The target is holo-[acyl-carrier protein] synthase from Bacillaceae, the enzyme that attaches the phosphopantetheine arm to acyl carrier protein.

Its sequence: MIMGIGIDITELERWHDNKVSRKVFTHSELQWCKGEPDKYAIIWSIKEAVVKALGTGFRNNITWRDIEVINYQNNYLVKLSENVMNTFKINYNRDVFWVNVTKTNDMVLAQVIWERY

The binder is a nanobody, starting as: QVQLQESGGGLVQAGGSLRLSCAASGGTFLLRSMAWFRQAPGKAREFAAGINIPGGRTDYEDSVKGRFTISRDNAKNTMYLQMNSLKPEDTAVYYCAAGLQLISYGDWNPSKLDYWGKGTQVTVSS

Structure prediction before any mutation:
């Protein structure tokens, strides 16, 4: 059953000269990005799309760092904090967050589908 | 990183049973599928049984259907292969594998799995 869908678009120009906030990105995300603007845009858009798929915005003290994005080869995976998992009753043995990213010369589109089996 | 450790292999008489275990550790929240592959002497590695972690759908290679049962203990992050009515043809090294994707029926091949154990020997004597 589809529990939610989220889509986010961000312009790459936003990320070229921005100082990176530690309030948004985890240490592991910063290590993966290594200063590359496109990677920051991807991580940001995925987090936004996940929050939209959850359908509640940032409440119950949910913050950007409660959603960690992991790149493995050609896949993007999400790791959720215990706060998010408890709030939405998420269990990785039944819940999947499908992530798709499309990048053009000037923007990143992230699409997230939250499916529960 | 994800690590897979097989156990339960050994020597057994034809008609007997064995239960293989594969314990997964490190980053297991990433896993979407787990499988057993086997490689008999002089043969290519072949799919034996698989399970998709969300939803628990299982798949079997035709020669093991009805004799082998794959299962998973979610709390322990451990996959099992119950092997009954063992035949000498089941003699092989059995490998635990795990992947980051759900796998469609009939699409279990080594390229779909991202992590592999070192294997455990199963020998079925006549």
């Amino acid at each position: 059953m589809i529990m939610g869908i989220g889509i986010d678009i961000t312009e790459l120009e936003r990320w070229h000269d921005n100082k990176v906030s530690r309030k948004v990105f985890t240490h592991s995300e910063l290590q993966w990005c290594k200063g590359e603007p496109d990677k920051y845009a991807i991580i940001w858009s995925i987090k936004e799309a996940v929050v939209k798929a959850l359908g509640t915005g940032f409440r119950n003290n949910i913050t950007w760092r409660d959603i960690e994005v992991i790149n493995y080869q050609n896949n993007y995976l999400v790791k959720l904090s215990e706060n998010v998992m408890n709030t939405f009753k998420i269990n990785y043995n039944r819940d999947v967050f499908w992530v798709n990213v499309t990048k053009t010369n000037d923007m990143v589109l992230a699409q997230v589908i939250w499916e529960r089996y | 990183q994800v690590q897979l450790q097989e156990s339960g292999g050994g020597l057994v008489q034809a008609g007997g049973s064995l239960r293989l275990s594969c314990a997964a550790s490190g980053g297991t929240f990433l896993l979407r599928s787990m499988a057993w592959f086997r490689q008999a002497p002089g043969k290519a590695r072949e799919f034996a049984a698989g399970i998709n972690i969300p939803g628990g759908r299982t798949d079997y290679e035709d020669s093991v259907k009805g004799r082998f049962t794959i299962s998973r203990d979610n709390a322990k992050n451990t996959m099992y292969l119950q092997m009954n009515s063992l035949k000498p043809e089941d003699t092989a090294v059995y490998y635990c594998a795990a992947g980051l994707q759900l796998i469609s029926y009939g699409d279990w091949n080594p390229s779909k799995l991202d992590y592999w154990g070192k294997g455990t020997q199963v020998t079925v004597s006549s």

The site spans target strand residues I70, Y72, N75, L77, V78, K79, V96, F97 and W98, and loop residues Q73, Y92, N93, R94 and Y117. Numbering runs sequentially along each chain, not by an antibody scheme. Every structure and outcome here is predicted by computation, and none is measured.

Q: In the first round, does F29W disrupt the binder's association with the target?

A: No, association is predicted to improve. In the binder's CDR1, F29 rests against target I70, K79 and Y92. Tryptophan keeps these and also reaches L77 and V78, while binder Y115 gains a hydrogen bond to target Y72. The larger ring probably covers this mostly nonpolar patch more fully. F29W is carried forward.

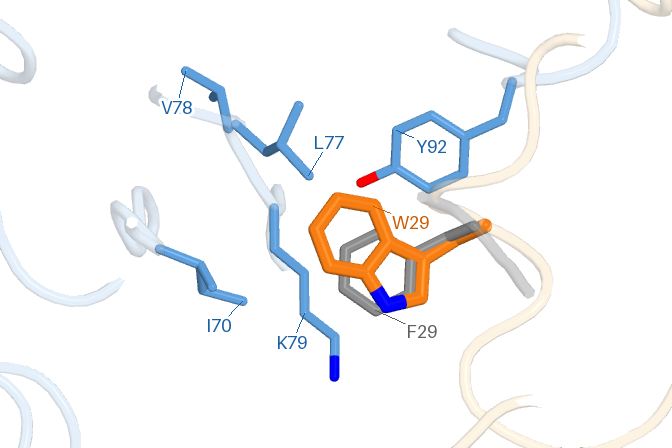
F29W, with the old side chain gray, the new one orange, and target I70, L77, V78, K79 and Y92 blue. Here and below, any dashes link polar atoms that lie close in one sampled model; the discussion ignores those that don't recur across predictions.

Q: Tell me plainly, does P54R help or harm binding?

A: It harms predicted binding badly. P54, in CDR2, nestles against target R94, V96 and Y117; with arginine, the binder can no longer be placed reliably. A long, positive side chain may fit poorly in a snug spot beside the target's own arginine.

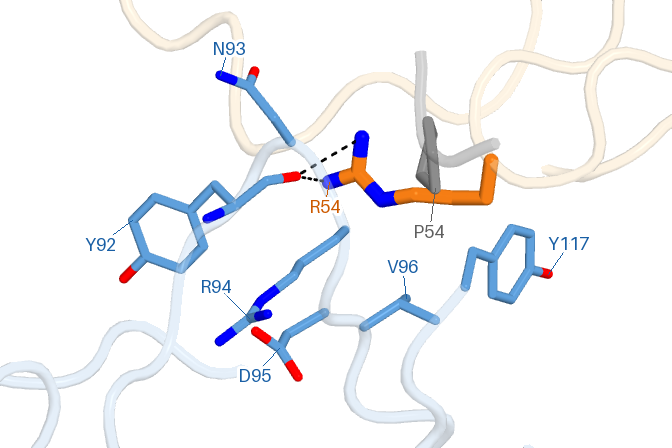
P54R near target N93, R94, V96 and Y117.

Q: Should we prioritize L30F when choosing which binders to make?

A: Yes, predicted binding rises. This CDR1 position lies against target L77 both before and after, so no new partner explains the gain. A broad aromatic face may simply cover the leucine better. L30F joins F29W in the best design so far.

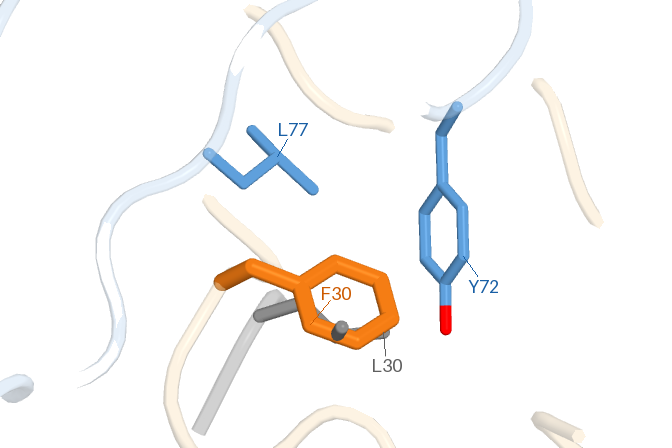
L30F with target Y72 and L77.

Q: Does D114T weaken the interaction?

A: No, the modelled interaction is essentially unaffected. In the best design so far, CDR3's D114 has no lasting contact with the target, and threonine only grazes target Q73. The position seems peripheral, and D114 stays.

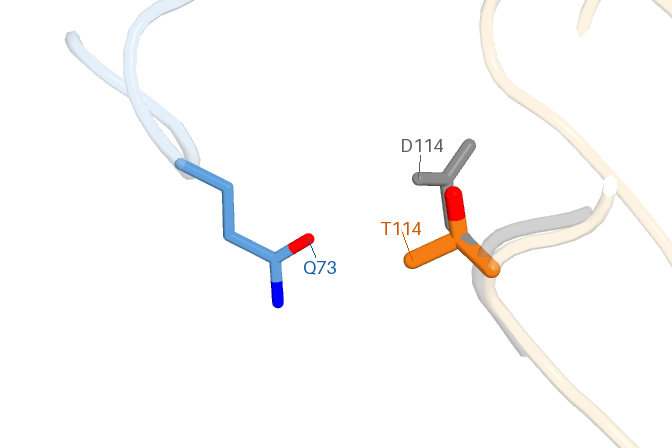
D114T beside target Q73.

Q: Does the L102E variant retain, exceed or fall short of the binding of the best design so far?

A: It falls far short in the prediction. L102, in CDR3, leans on target W98 and Y117, and glutamate leaves the complex without a dependable arrangement. Pressing a carboxylate against these rings would likely cost it water without offering a compensating charge.

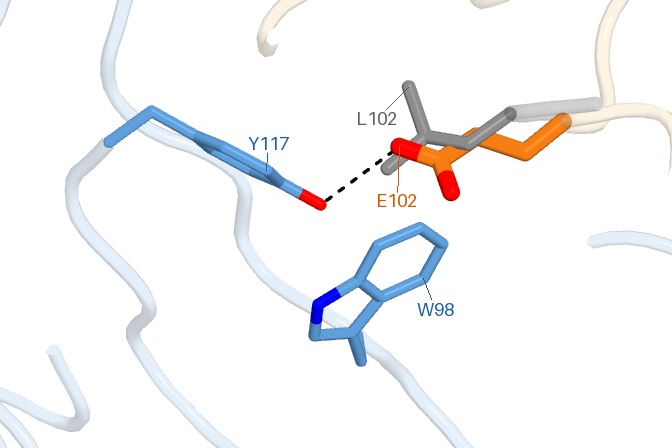
L102E with target W98 and Y117.

Q: Does the CDR3 pair L102I/Y115Q disrupt association?

A: No, it promotes association in the model. Isoleucine keeps leucine's contacts with target W98 and Y117. Where Y115 now only brushes target Y72, glutamine hydrogen-bonds to it. Binder R32 also gains contact with W98, while binder I53 loses its packing against target N93. The mutations arrive together, so neither can claim the credit alone. Both are carried forward.

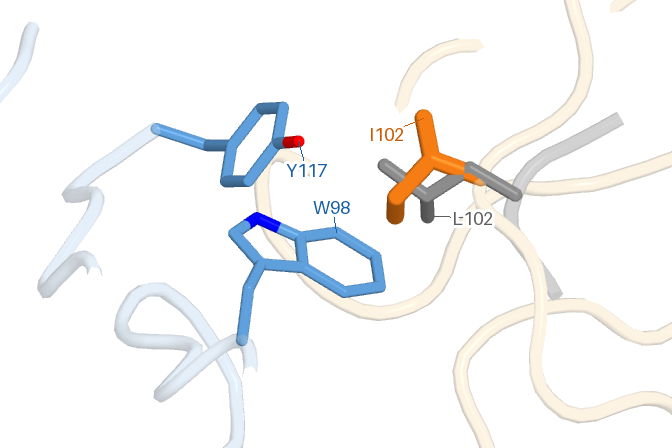
L102I with target W98 and Y117.

Q: Does I102N help or harm?

A: It does great harm to predicted binding. Asparagine trades isoleucine's packing against target W98 and Y117 for a hydrogen bond to Y117, and the backbone hydrogen bond between binder G55 and target N93 disappears. A polar bond is apparently poor payment for nonpolar contact here.

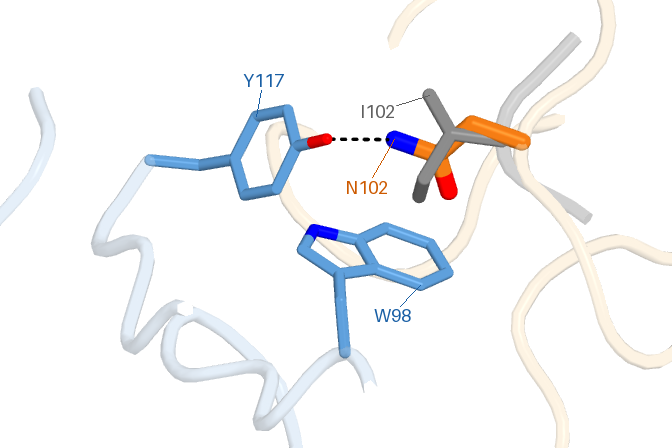
I102N with target W98 and Y117.

Q: Is W29D worth prioritizing?

A: No, expected binding drops steeply. Of tryptophan's target partners, I70, L77, V78, K79 and Y92, aspartate keeps only Y92. Binder F30 picks up V78 and K79 but lets go of Y72. Even with a lysine nearby, a short acid seems unable to replace a broad ring.

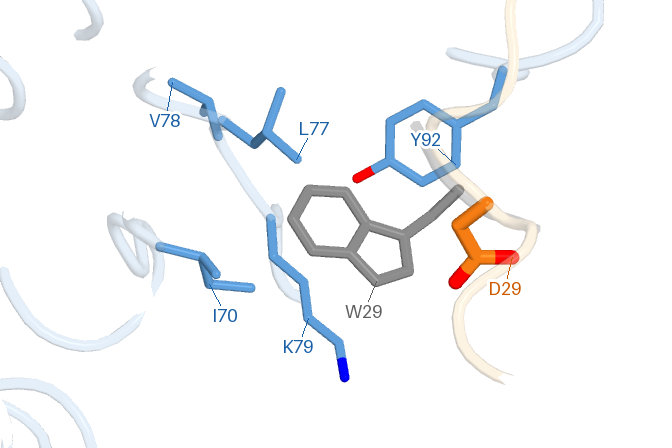
W29D among target I70, L77, V78, K79 and Y92.

Q: Does F30R/G55D weaken the interaction?

A: Yes, the prediction is much weaker, with no trustworthy placement of the binder. Beforehand, F30 touches target Y72 and L77, and G55 in CDR2 bonds backbone to backbone with target N93. A charge could upset either spot, and this round cannot separate the two.

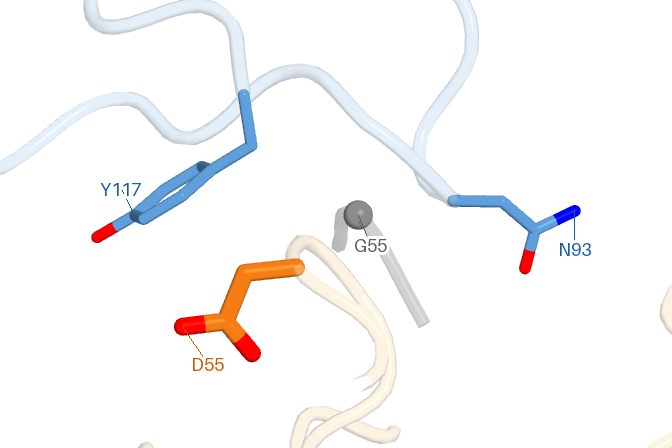
G55D near target N93 and Y117.

Q: How does W29F compare with the best design so far?

A: Its computed binding falls far short. Tryptophan spans target I70, L77, V78, K79 and Y92, whereas with phenylalanine no convincing complex emerges. This supports the value of the larger ring. Yet the starting design does engage the target with F29, so the size of the loss may depend on the mutations added since.

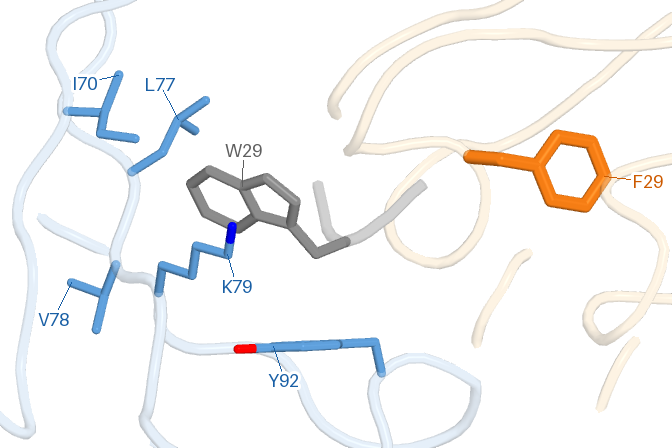
W29F laid onto the earlier design's pose, with target I70, L77, V78, K79 and Y92.

Q: Does I102Y disrupt association?

A: Yes, severely, according to the model. Tyrosine still meets target W98 and Y117, but binder R32 loses W98 and G55 loses its backbone bond to N93, although P54 gains contact with that asparagine. The bulkier ring may push neighboring loops out of place. Together with the glutamate and asparagine results, this suggests that position 102 needs a modest aliphatic side chain.

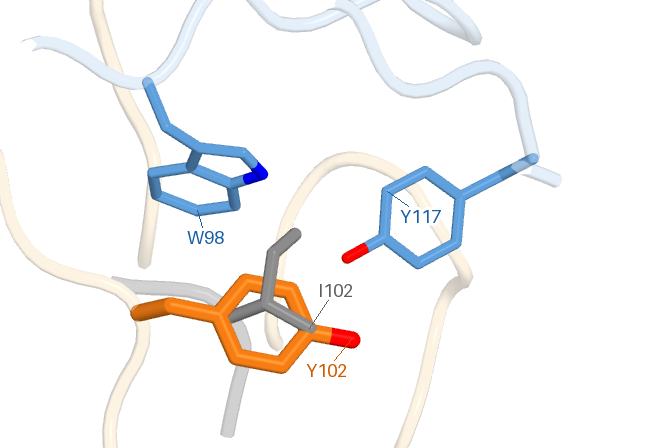
I102Y with target W98 and Y117.

Q: Plainly, does G55N help or harm?

A: It harms modelled binding heavily. Asparagine touches target Y117, but glycine's backbone bond to target N93 is gone. So are the hydrogen bond from binder R72 to N93 and the contacts of W29 with I70 and P54 with R94. Glycine probably permits a close approach or backbone shape that a side chain hinders.

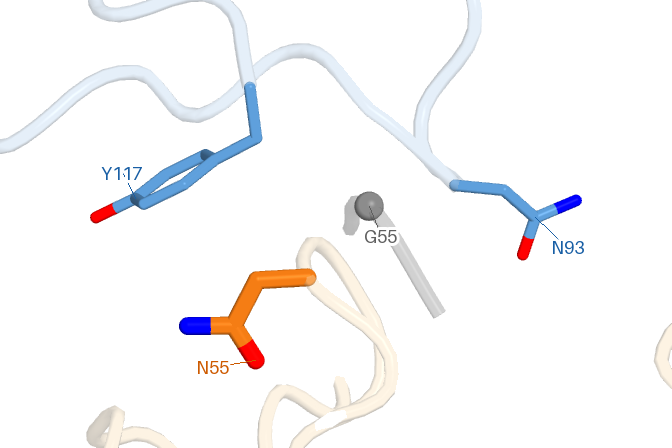
G55N near target N93 and Y117.

Q: Should Q115W be a priority?

A: There is no particular reason, since predicted binding is about the same. Tryptophan keeps a hydrogen bond to target Y72 and also lies against it, while binder F30 loses contact with that tyrosine. The gain and loss may cancel. Q115 stays.

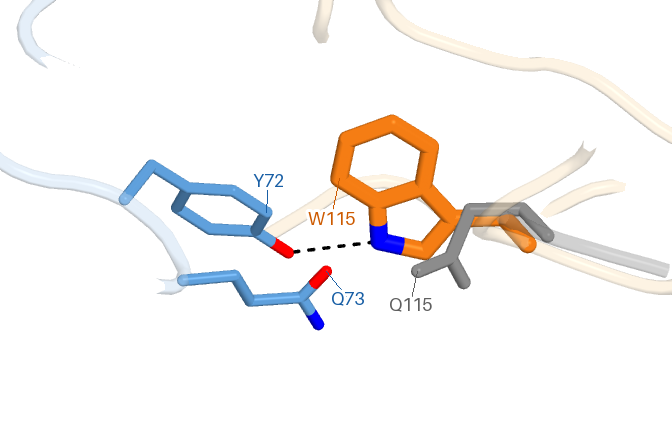
Q115W with target Y72 and Q73.

Q: Does R32F weaken the interaction?

A: Yes, the model has it weakening sharply and finds no reliable way to seat the binder. R32, in CDR1, lies along target V96 and W98. Arginine offers a flexible stalk and a flat, charged tip that suits aromatic neighbors, and a rigid phenyl ring may be unable to imitate that. A nonpolar patch does not welcome every nonpolar residue.

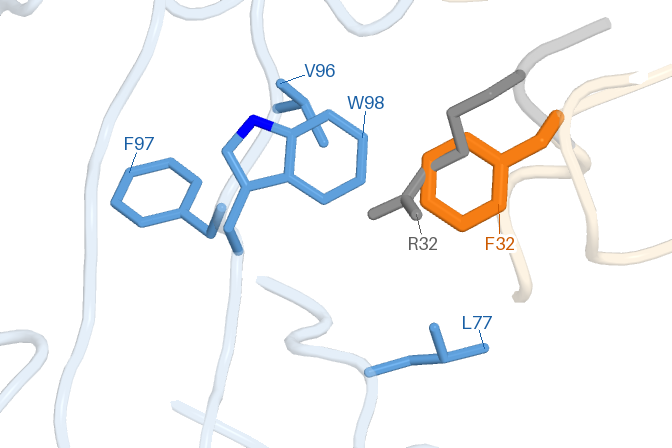
R32F with target L77, V96, F97 and W98.

Q: Does I53M/P54I retain, exceed or fall short of the best design so far?

A: It falls far short in predicted binding. In CDR2, I53 skims target Y92 and N93, while methionine makes no stable contact. Isoleucine at 54 keeps Y117 but loses proline's R94 and V96. W29 also loses I70, R32 loses W98, and the G55 bond to N93 breaks. New contacts from binder V2 to target Y72 and Q115 to Q73 suggest a shifted binder, but neither mutation can be singled out.

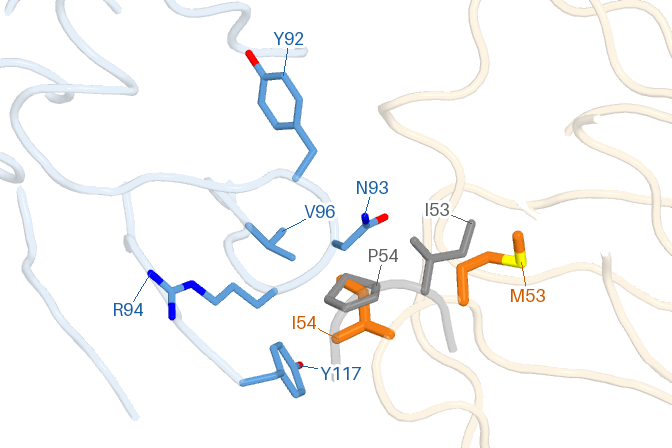
I53M/P54I with target Y92, N93, R94, V96 and Y117.

Q: Does F30S disrupt association?

A: Yes, predicted association suffers greatly. Phenylalanine contacts target Y72 and L77, whereas serine just grazes L77. Binder R32 loses W98 and L100 loses target N75, though I53 regains N93. The small polar side chain probably leaves this nonpolar surface uncovered.

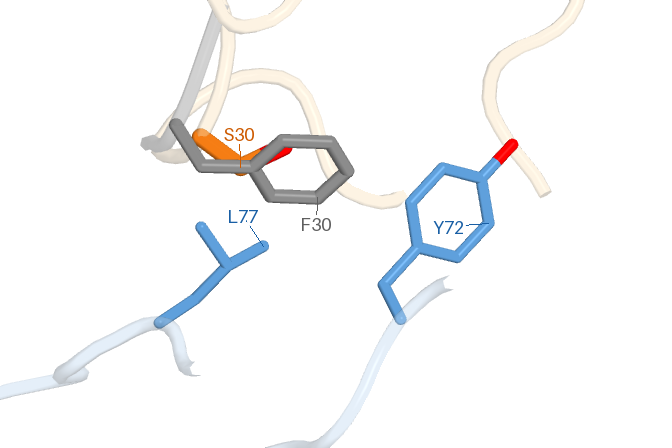
F30S with target Y72 and L77.

Q: And does F30I help or harm?

A: It harms computed binding, though less than serine does. Isoleucine retains both target Y72 and L77, yet the R32 contact with W98 and the G55 bond to N93 vanish. Since phenylalanine also outperforms leucine, the flat aromatic shape seems to matter beyond greasiness alone.

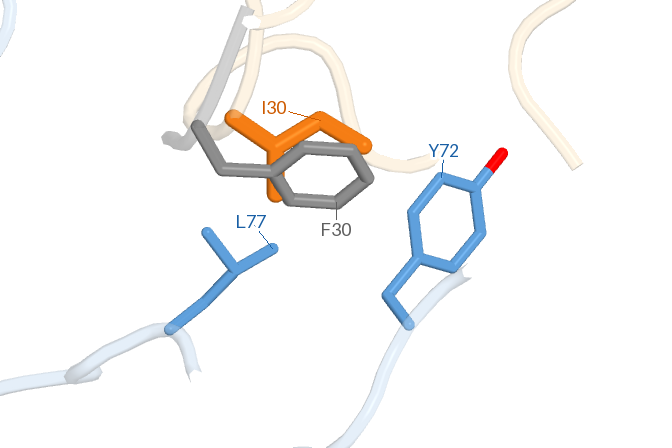
F30I with target Y72 and L77.

Q: Should we prioritize P54L?

A: No, expected binding falls a long way. Leucine keeps target R94, V96 and Y117 and even adds N93. However, W29 loses I70, R32 loses W98, and G55 loses its backbone bond. Proline's compact ring may hold CDR2 in a shape that suits the whole interface, which would also fit the arginine and isoleucine variants.

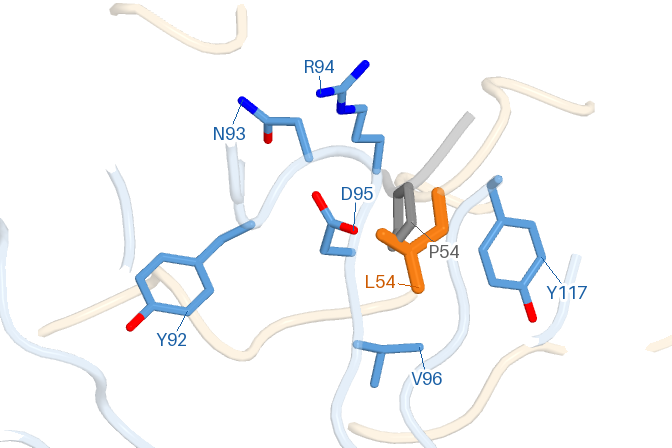
P54L near target N93, R94, V96 and Y117.

The best design overall is F29W/L30F/L102I/Y115Q. It is predicted to bind far better than the starting nanobody, and its interface is modelled with confidence.

Its sequence: QVQLQESGGGLVQAGGSLRLSCAASGGTWFLRSMAWFRQAPGKAREFAAGINIPGGRTDYEDSVKGRFTISRDNAKNTMYLQMNSLKPEDTAVYYCAAGLQIISYGDWNPSKLDQWGKGTQVTVSS

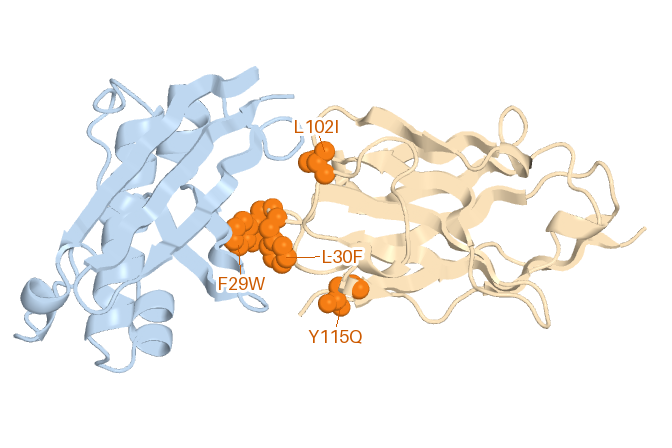
The final complex, with the target pale blue, the binder pale orange, and side chains that differ from the start as orange spheres.

What does this target want? The predictions favor aromatic side chains in CDR1: tryptophan at 29 across target I70, L77, V78, K79 and Y92, and phenylalanine at 30 against Y72 and L77. Around target W98, they favor arginine at 32 and a mid-sized aliphatic residue, isoleucine or leucine, at 102. In CDR2, they favor proline at 54 against R94, V96 and Y117, followed by glycine at 55 bonding to the backbone of N93.

Binder R72 and N74 also engage target N93, while Q1 and L100 meet target Y72, though none of these is varied here. Position 115 accepts glutamine or tryptophan, each hydrogen-bonding to Y72, and 114 tolerates threonine.

The predictions argue against smaller or polar residues at 29 and 30, phenylalanine at 32, and charged, polar or bulky residues at 102. They also argue against replacing P54 or G55, even for an extra local contact, since such changes repeatedly come with losses elsewhere in the interface.